A proline on one of the target's helices has four binder side chains gathered around it, three of them aromatic. It belongs to a bacterial DUF4258 domain-containing protein, and the binder is a nanobody that we will follow through a ranked series of mutants. Every structure and every effect on binding here is computed, with nothing measured at the bench.

Here is the target: MKTTGYFENQVLPKRSYLKRDWCERVRKNPETRAVQENGRISFWGWVPEFAEAGPQFKGRGRYLRVITEPDGETIHNAYPDRDYAKERGNE

And here is the starting nanobody: QWQLVESGGGLVQAGGSLRLSCTASGFTFSSGDMGWYRQTAGNEREWVAFIYKSGSTVYADSVKGRFTISRDNAKNTVYLQMNSLKPEDTAVYYCAAVDGRSYDGSWGQGTPVTVSS

In silico complex, binder last:
Amino acid sequence: MKTTGYFENQVLPKRSYLKRDWCERVRKNPETRAVQENGRISFWGWVPEFAEAGPQFKGRGRYLRVITEPDGETIHNAYPDRDYAKERGNE
Amino acid sequence: QWQLVESGGGLVQAGGSLRLSCTASGFTFSSGDMGWYRQTAGNEREWVAFIYKSGSTVYADSVKGRFTISRDNAKNTVYLQMNSLKPEDTAVYYCAAVDGRSYDGSWGQGTPVTVSS
């Protein structure tokens, strides 16, 4: 799994619940994939493991957004995406 | 930015008690959710006890009945009362604040707790 310094030093420390395996799984098998204006690539997928990832998730899974560099492989950012979940009625 | 400072850690014999404190500063203590996490050497940080802005609490199964989390909003402080301590409770304990929208977390520096047999 390839990652940027931003992912390692900024994203993972503030989102300690994230698992690298989740990010790689969503990158490889996304429900939705889109190229951003800056050339980076977004991947969305359901992660049921959020249900047990911490009390802040209140026993529910979340849609995870994974963002890569333009190569589609180097993970730059990841977060639970409430706006994506809202658009699909899964809030 | 939030600044979180833990205190109250130390060395205690099994069966003993400790009370950890976490004071927030550098911001108005708003309606964030707060929690205690712990980390043992070579392992990932795990949540232990959590208190929502509503005052509701939840605990990891390993500490239920022994640990109590509470908050004092007037002092911008969260407490963890740890009773009936076991050697397995040995860890560095971190106070955390969690944003309810982004799920981003802020952490304190950690306070070490050692429980000897």
């Amino acid at each position: 799994m390839k990652t940027t310094g931003y992912f390692e030093n900024q994203v993972l420390p503030k989102r300690s619940y994230l698992k690298r395996d989740w990010c790689e799984r969503v990158r490889k098998n996304p429900e939705t994939r889109a190229v951003q204006e800056n050339g980076r690539i977004s991947f969305w997928g359901w992660v049921p493991e959020f249900a047990e990832a911490g009390p802040q998730f209140k026993g529910r899974g979340r849609y995870l957004r994974v963002i890569t560099e333009p190569d589609g492989e180097t993970i730059h950012n990841a977060y639970p995406d409430r706006d994506y979940a809202k658009e699909r009625g899964n809030e | 930015q939030w600044q979180l400072v833990e205190s109250g850690g130390g060395l205690v014999q099994a069966g003993g008690s400790l009370r950890l404190s976490c004071t927030a500063s550098g911001f108005t203590f708003s309606s964030g959710d707060m929690g205690w996490y712990r980390q043992t050497a070579g392992n990932e940080r795990e949540w232990v006890a959590f208190i929502y802005k509503s005052g509701s609490t939840v605990y990891a199964d390993s500490v239920k009945g022994r640990f109590t989390i509470s908050r004092d909003n007037a002092k911008n402080t969260v407490y963890l009362q740890m009773n009936s301590l076991k050697p397995e409770d040995t860890a560095v304990y971190y106070c955390a604040a969690v944003d309810g929208r982004s799920y981003d977390g802020s952490w304190g520096q950690g306070t070490p707790v050692t429980v000897s047999s």

Numbering runs sequentially along each chain, without an antibody scheme. Our proline is the target's P55, and around it sit the binder's framework residue W47 and its CDR2 residues F50, Y52 and V58. The binder's CDR3 meets a neighbouring surface that mixes the target's aromatic Y17 and F57 with its basic K14, R15, R62 and R82. Framework E44 adds a salt bridge to the target's K19. Each mutant is made from, and compared with, the best design so far, which I call the baseline. Mutations are always in the binder.

We begin with R101->D in CDR3, where the arginine lies near another positive charge, the target's R82. Predicted affinity falls sharply, and the mutant cannot be placed reliably on the target. Reversing the charge looks attractive on paper, but this position apparently involves more than repulsion between two arginines.

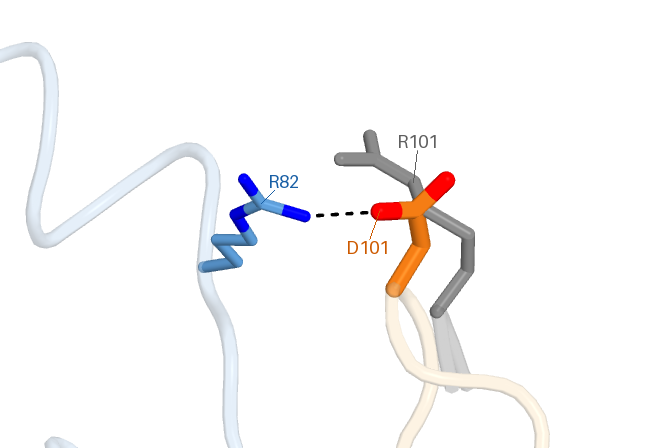
R101->D beside the target's R82, with the old side chain in gray, the new one in orange and the target in blue. Each close-up shows one of several predicted models, with close polar atoms joined by dashes; a bond that most other predictions lack is treated as absent in the text.

Next comes Y52->A + Y103->W. Y52 hydrogen-bonds to the backbone of the target's P55 and rests against P55 and K58. Y103, in CDR3, nestles among the target's Y17, Q56, F57 and P80 and hydrogen-bonds to R62. The pair scores far below the baseline, with no dependable pose. Removing one ring or enlarging the other could be responsible.

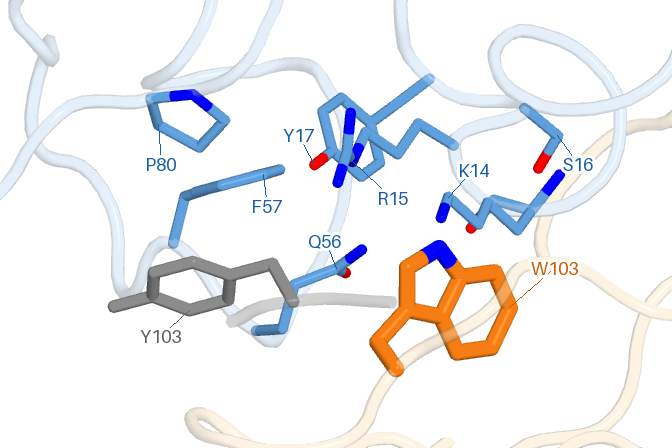
Y103->W overlaid on the baseline pose, near the target's Y17, Q56, F57 and P80.

F50->N replaces a CDR2 ring that lies against the target's P55 and Q56. Predicted affinity falls a long way, and the binding geometry becomes uncertain. Aromatic faces pack well against proline, and a small polar amide is probably a poor substitute.

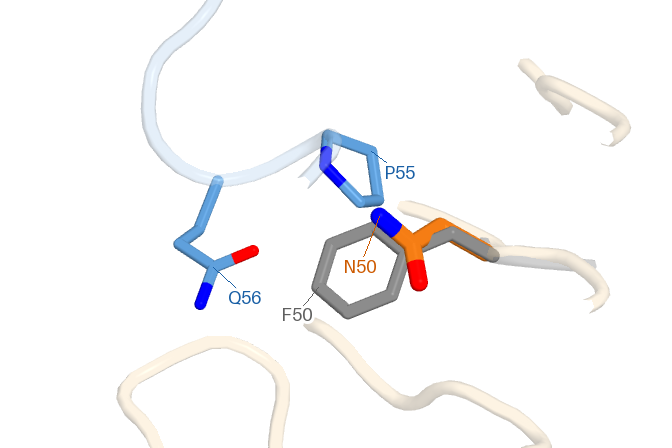
F50->N superimposed on the baseline pose, with the target's P55 and Q56.

F50->I + Y52->F alters both CDR2 rings that touch the target's P55. This mutant scores far below the baseline and has no clear placement. It gives up an aromatic face at 50 and a hydroxyl at 52, and we cannot separate their costs.

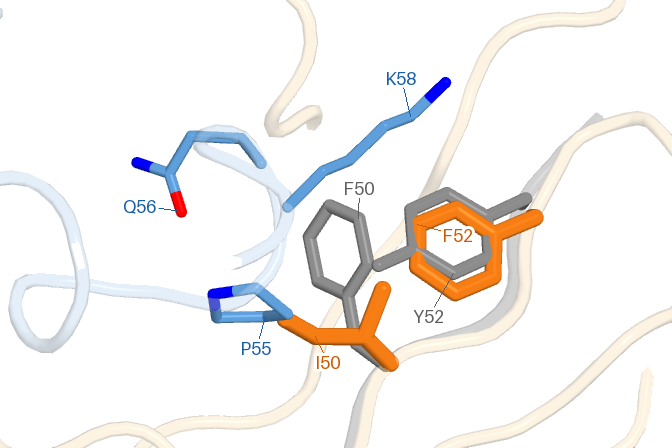
F50->I + Y52->F laid onto the baseline pose, beside the target's P55, Q56 and K58.

What about Y103->Q, at the tyrosine that touches the target's Y17, Q56, F57, R62 and P80? Predicted affinity falls steeply, and no trustworthy complex emerges. Glutamine can still form hydrogen bonds, but its polar tip may be ill suited to a hollow lined with rings.

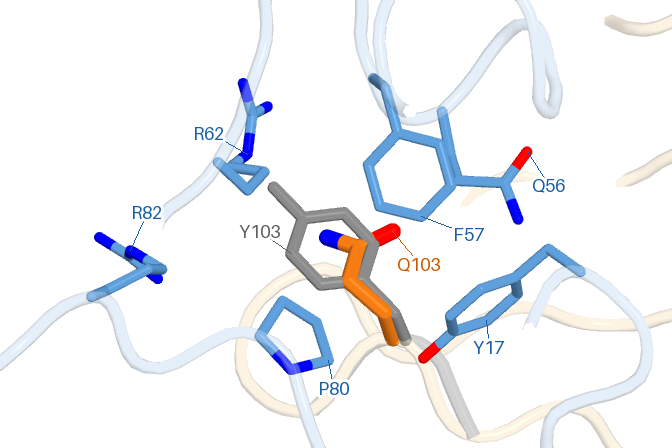
Y103->Q among the target's Y17, Q56, F57, R62, P80 and R82.

V58->E + V98->S changes two valines, one in CDR2 against the target's P55 and one in CDR3 against its Q56. The result scores far below the baseline, with its pose unresolved. Both small nonpolar side chains become polar, and either change might spoil the packing.

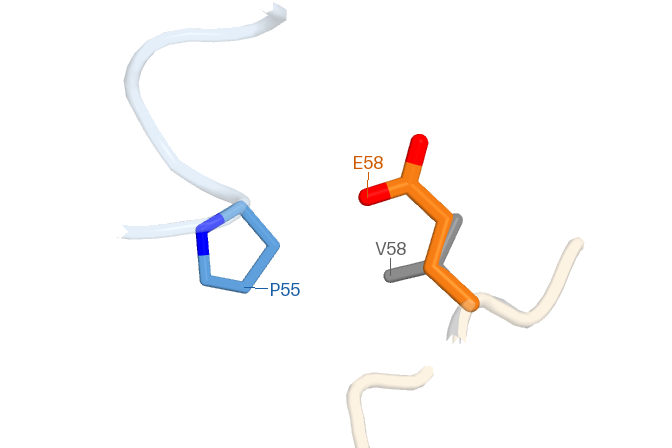
V58->E overlaid on the baseline pose, next to the target's P55.

With Y52->W + Y103->L we return to the tyrosines, one by the target's P55 and K58, the other by its Y17 and F57. Predicted affinity falls heavily. Without a reliable pose, I cannot say whether extra bulk at 52 or a branched chain at 103 matters more.

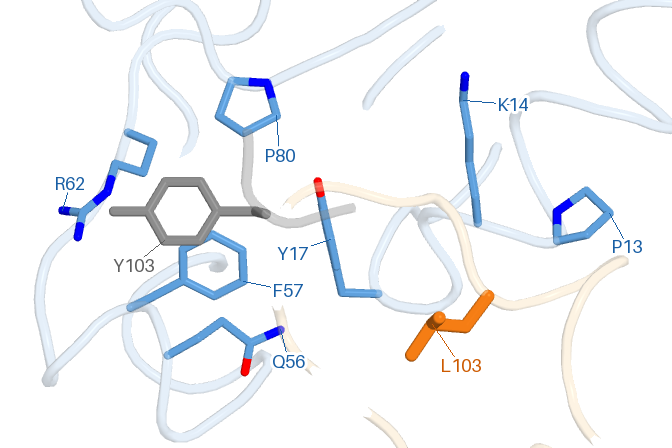
Y103->L placed on the baseline pose, near the target's Y17, Q56, F57, R62 and P80.

S102->E changes a CDR3 serine that only grazes the target's Y17. It scores far below the baseline, and its placement is uncertain. So slight a contact does not explain the loss, though a longer, charged side chain might disturb the loop.

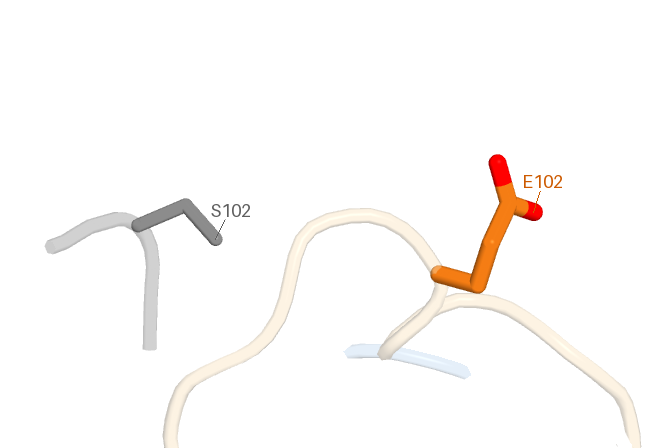
S102->E laid onto the baseline pose, with no target residue close enough to draw.

Now take G32->Y in CDR1, where the glycine has no steady contact with the target. Predicted affinity rises sharply. The tyrosine makes no consistent contact either, so the interface offers no direct explanation. It may restrain the backbone or support neighbouring loops. Y32 joins the baseline.

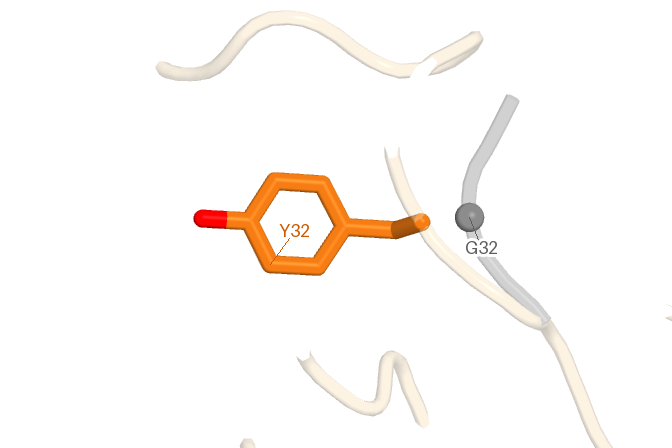
G32->Y, with no target residue near enough to be shown.

D104->I replaces a CDR3 aspartate that, in this baseline, leans on the target's K14 and forms salt bridges with both K14 and R15. The mutant scores far below the baseline and lacks a convincing pose. Isoleucine cannot pair with those positive charges, which is the likely cost.

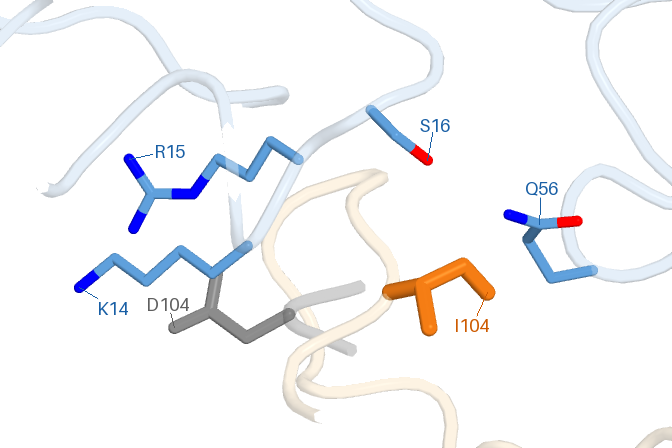
D104->I superimposed on the baseline pose, with the target's K14, R15, S16 and Q56.

F50->S + Y103->F removes the ring that meets the target's P55 and Q56, along with the hydroxyl beside its R62. Predicted affinity falls a long way, leaving no dependable complex. The earlier asparagine makes me suspect position 50, but this pair cannot tell us what F103 does alone.

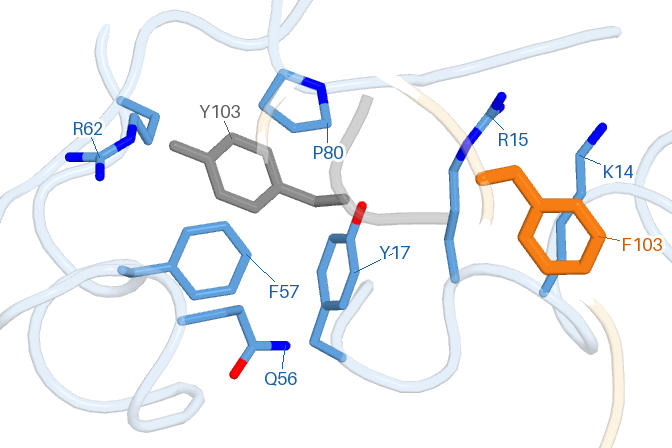
Y103->F overlaid on the baseline pose, among the target's Y17, Q56, F57, R62 and P80.

Y103->A + G105->L trims away the ring lying among the target's Y17, Q56, F57 and P80, and adds a side chain to a CDR3 glycine that hydrogen-bonds, backbone to backbone, with the target's K14. This mutant scores above the baseline. A103 still touches Y17 and F57, and its backbone hydrogen-bonds to Y17. L105 keeps the K14 bond and also rests against Y17. The new contacts may outweigh the missing ring, although neither mutation is isolated. Both are carried forward.

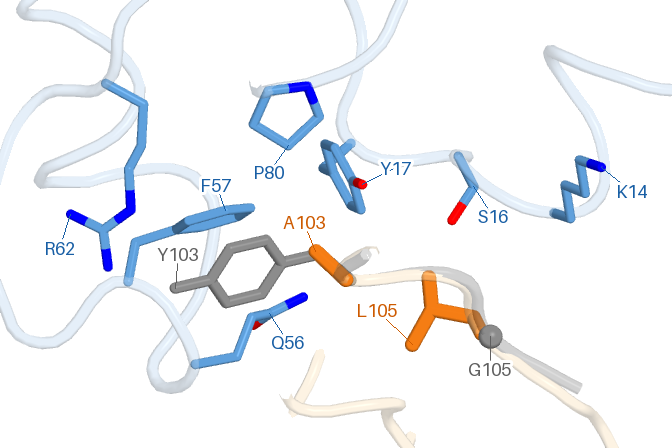
Y103->A + G105->L, with target residues including K14, S16, Y17 and F57.

S102->T adds a methyl group to a serine that now brushes the target's R15, Y17 and P80. Predicted affinity is essentially unchanged. Threonine skims the same residues, while the binder's R101 is no longer close to the target's R82. A small polar replacement seems tolerated, and the baseline keeps serine.

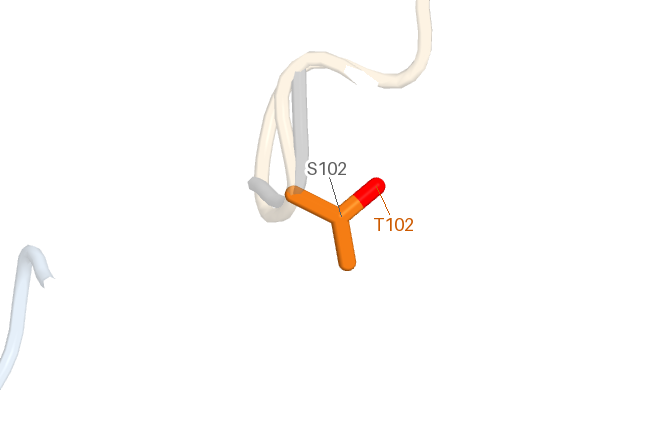
S102->T, with no target residue within drawing distance.

Y52->D puts an acid in place of the tyrosine that lies against the target's P55 and K58 and bonds to the P55 backbone. Predicted affinity falls sharply. The aspartate does form a salt bridge with K58, but the packing and hydrogen bond are gone, and the binder's R101 again parts from the target's R82. One charge pair probably cannot repay what the tyrosine supplies.

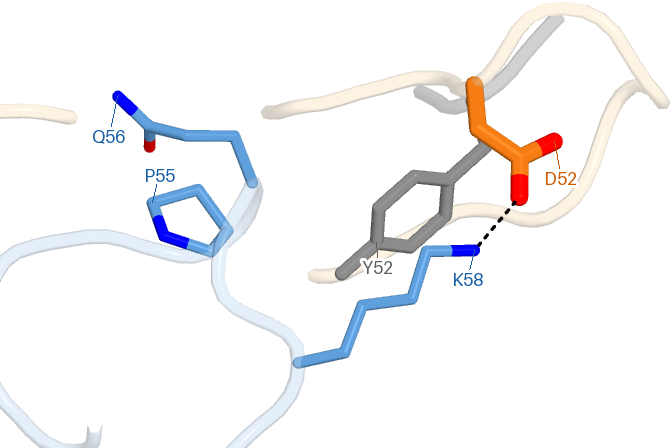
Y52->D beside the target's P55, Q56 and K58.

L105->E also introduces an acid, at the leucine that touches the target's Y17 and bonds to its K14 backbone. Predicted affinity rises. Glutamate preserves that bond, lies along the target's K14, R15, S16 and Y17, and hydrogen-bonds to both the backbone and side chain of S16. A carboxylate plausibly suits this loop, with its hydrogen-bond donors and nearby positive charges. The binder's V58 loses touch with the target's P55, but E105 enters the baseline.

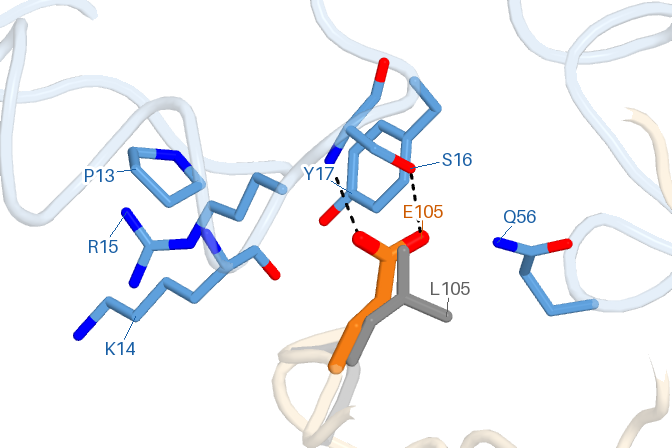
L105->E alongside the target's P13, K14, R15, S16, Y17 and Q56.

Here is F50->I on its own, at the ring that covers the target's P55 and Q56. It scores far below the baseline, with no reliable placement. Isoleucine is thoroughly hydrophobic, so I infer that the flat aromatic shape matters too.

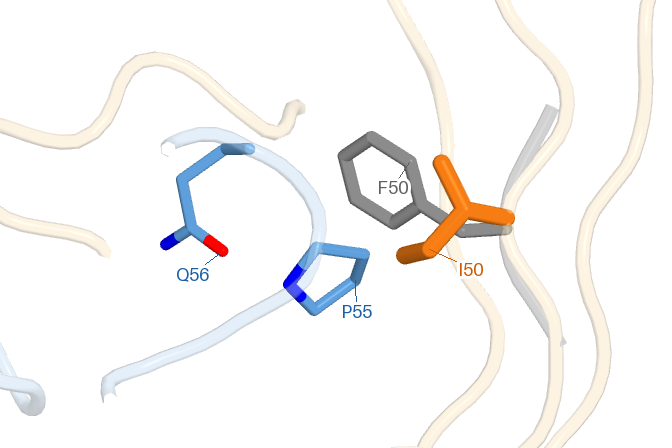
F50->I laid onto the baseline pose, next to the target's P55 and Q56.

D104->W sets a large ring where the aspartate pairs with the target's K14 and R15. Predicted affinity falls steeply. Tryptophan lies against the target's V11, K14 and R15, but both salt bridges disappear, and the binder's A103 loses contact with the target's F57. Together with the isoleucine mutant, this suggests that nonpolar packing cannot replace the charge here.

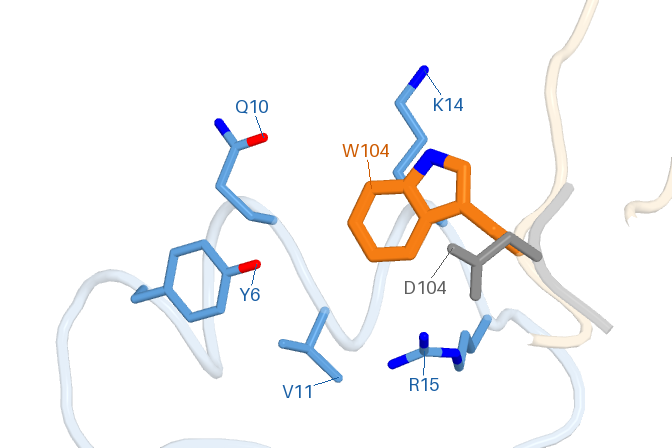
D104->W among the target's Y6, Q10, V11, K14 and R15.

Consider R101->W + A103->F. In this baseline, R101 sits near the target's R82 and forms a salt bridge with its D83, while A103 touches the target's Y17 and F57. The pair scores above the baseline and is kept. W101 gives up the salt bridge and lies against R82, as aromatic rings often do with arginine. F103 retains the backbone hydrogen bond to Y17 and contacts the target's Y17, Q56, F57, R62, P80 and R82. The binder's V58 also returns to the target's P55. Less repulsion and a better-filled hollow could both contribute, and we cannot divide the credit.

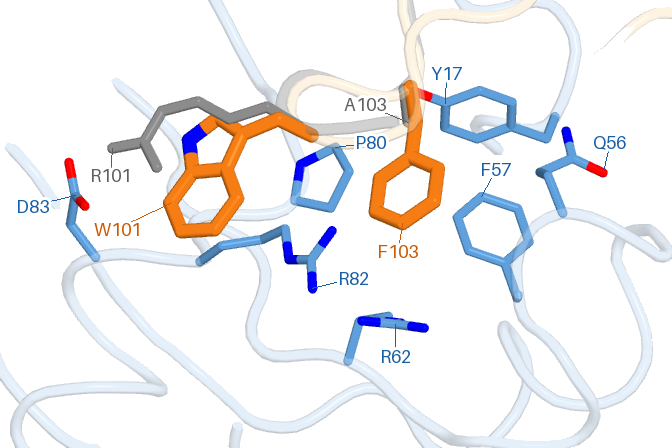
R101->W + A103->F with the target's Y17, Q56, F57, R62, P80, R82 and D83.

That mutant is the best of the series. It differs from the start by G32->Y + R101->W + Y103->F + G105->E, scores far above it, and has a confidently predicted interface.

Its sequence is: QWQLVESGGGLVQAGGSLRLSCTASGFTFSSYDMGWYRQTAGNEREWVAFIYKSGSTVYADSVKGRFTISRDNAKNTVYLQMNSLKPEDTAVYYCAAVDGWSFDESWGQGTPVTVSS

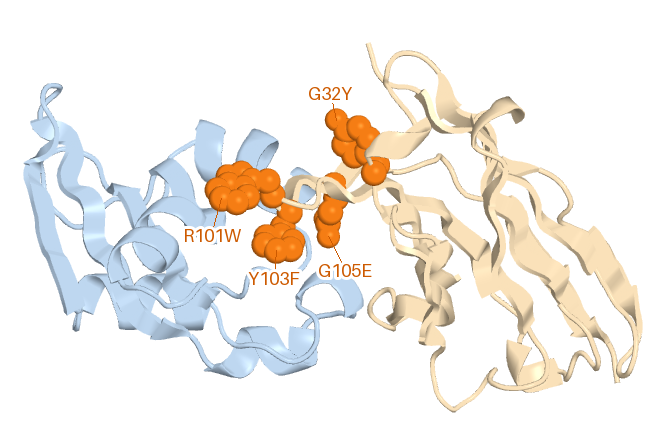
The whole final complex, with the target in pale blue, the binder in pale orange and side chains that differ from the start as orange spheres.

So what does this target want from a binder? Around its P55, the predictions favor aromatic rings, with phenylalanine at binder position 50 and a tyrosine at 52 that can reach the proline's backbone. The binder's W47, V58 and V98 complete the packing on P55 and Q56. Along the target's stretch from K14 to S16, they favor acids: D104 for salt bridges and E105 for hydrogen bonds. Near the target's Y17, F57 and R82, they favor the binder's W101 and F103 as a pair. They also prefer a small polar residue at 102 and tyrosine over glycine at 32, for reasons the contacts leave open.

The predictions argue against nonaromatic residues at 50, hydrophobic replacements at 104 and glutamine at 103. They also argue against adding acids simply because the site is basic, since those tried at 52, 101 and 102 all lower predicted affinity sharply. Negative charge is favored at 104 and 105, where the target offers it specific partners.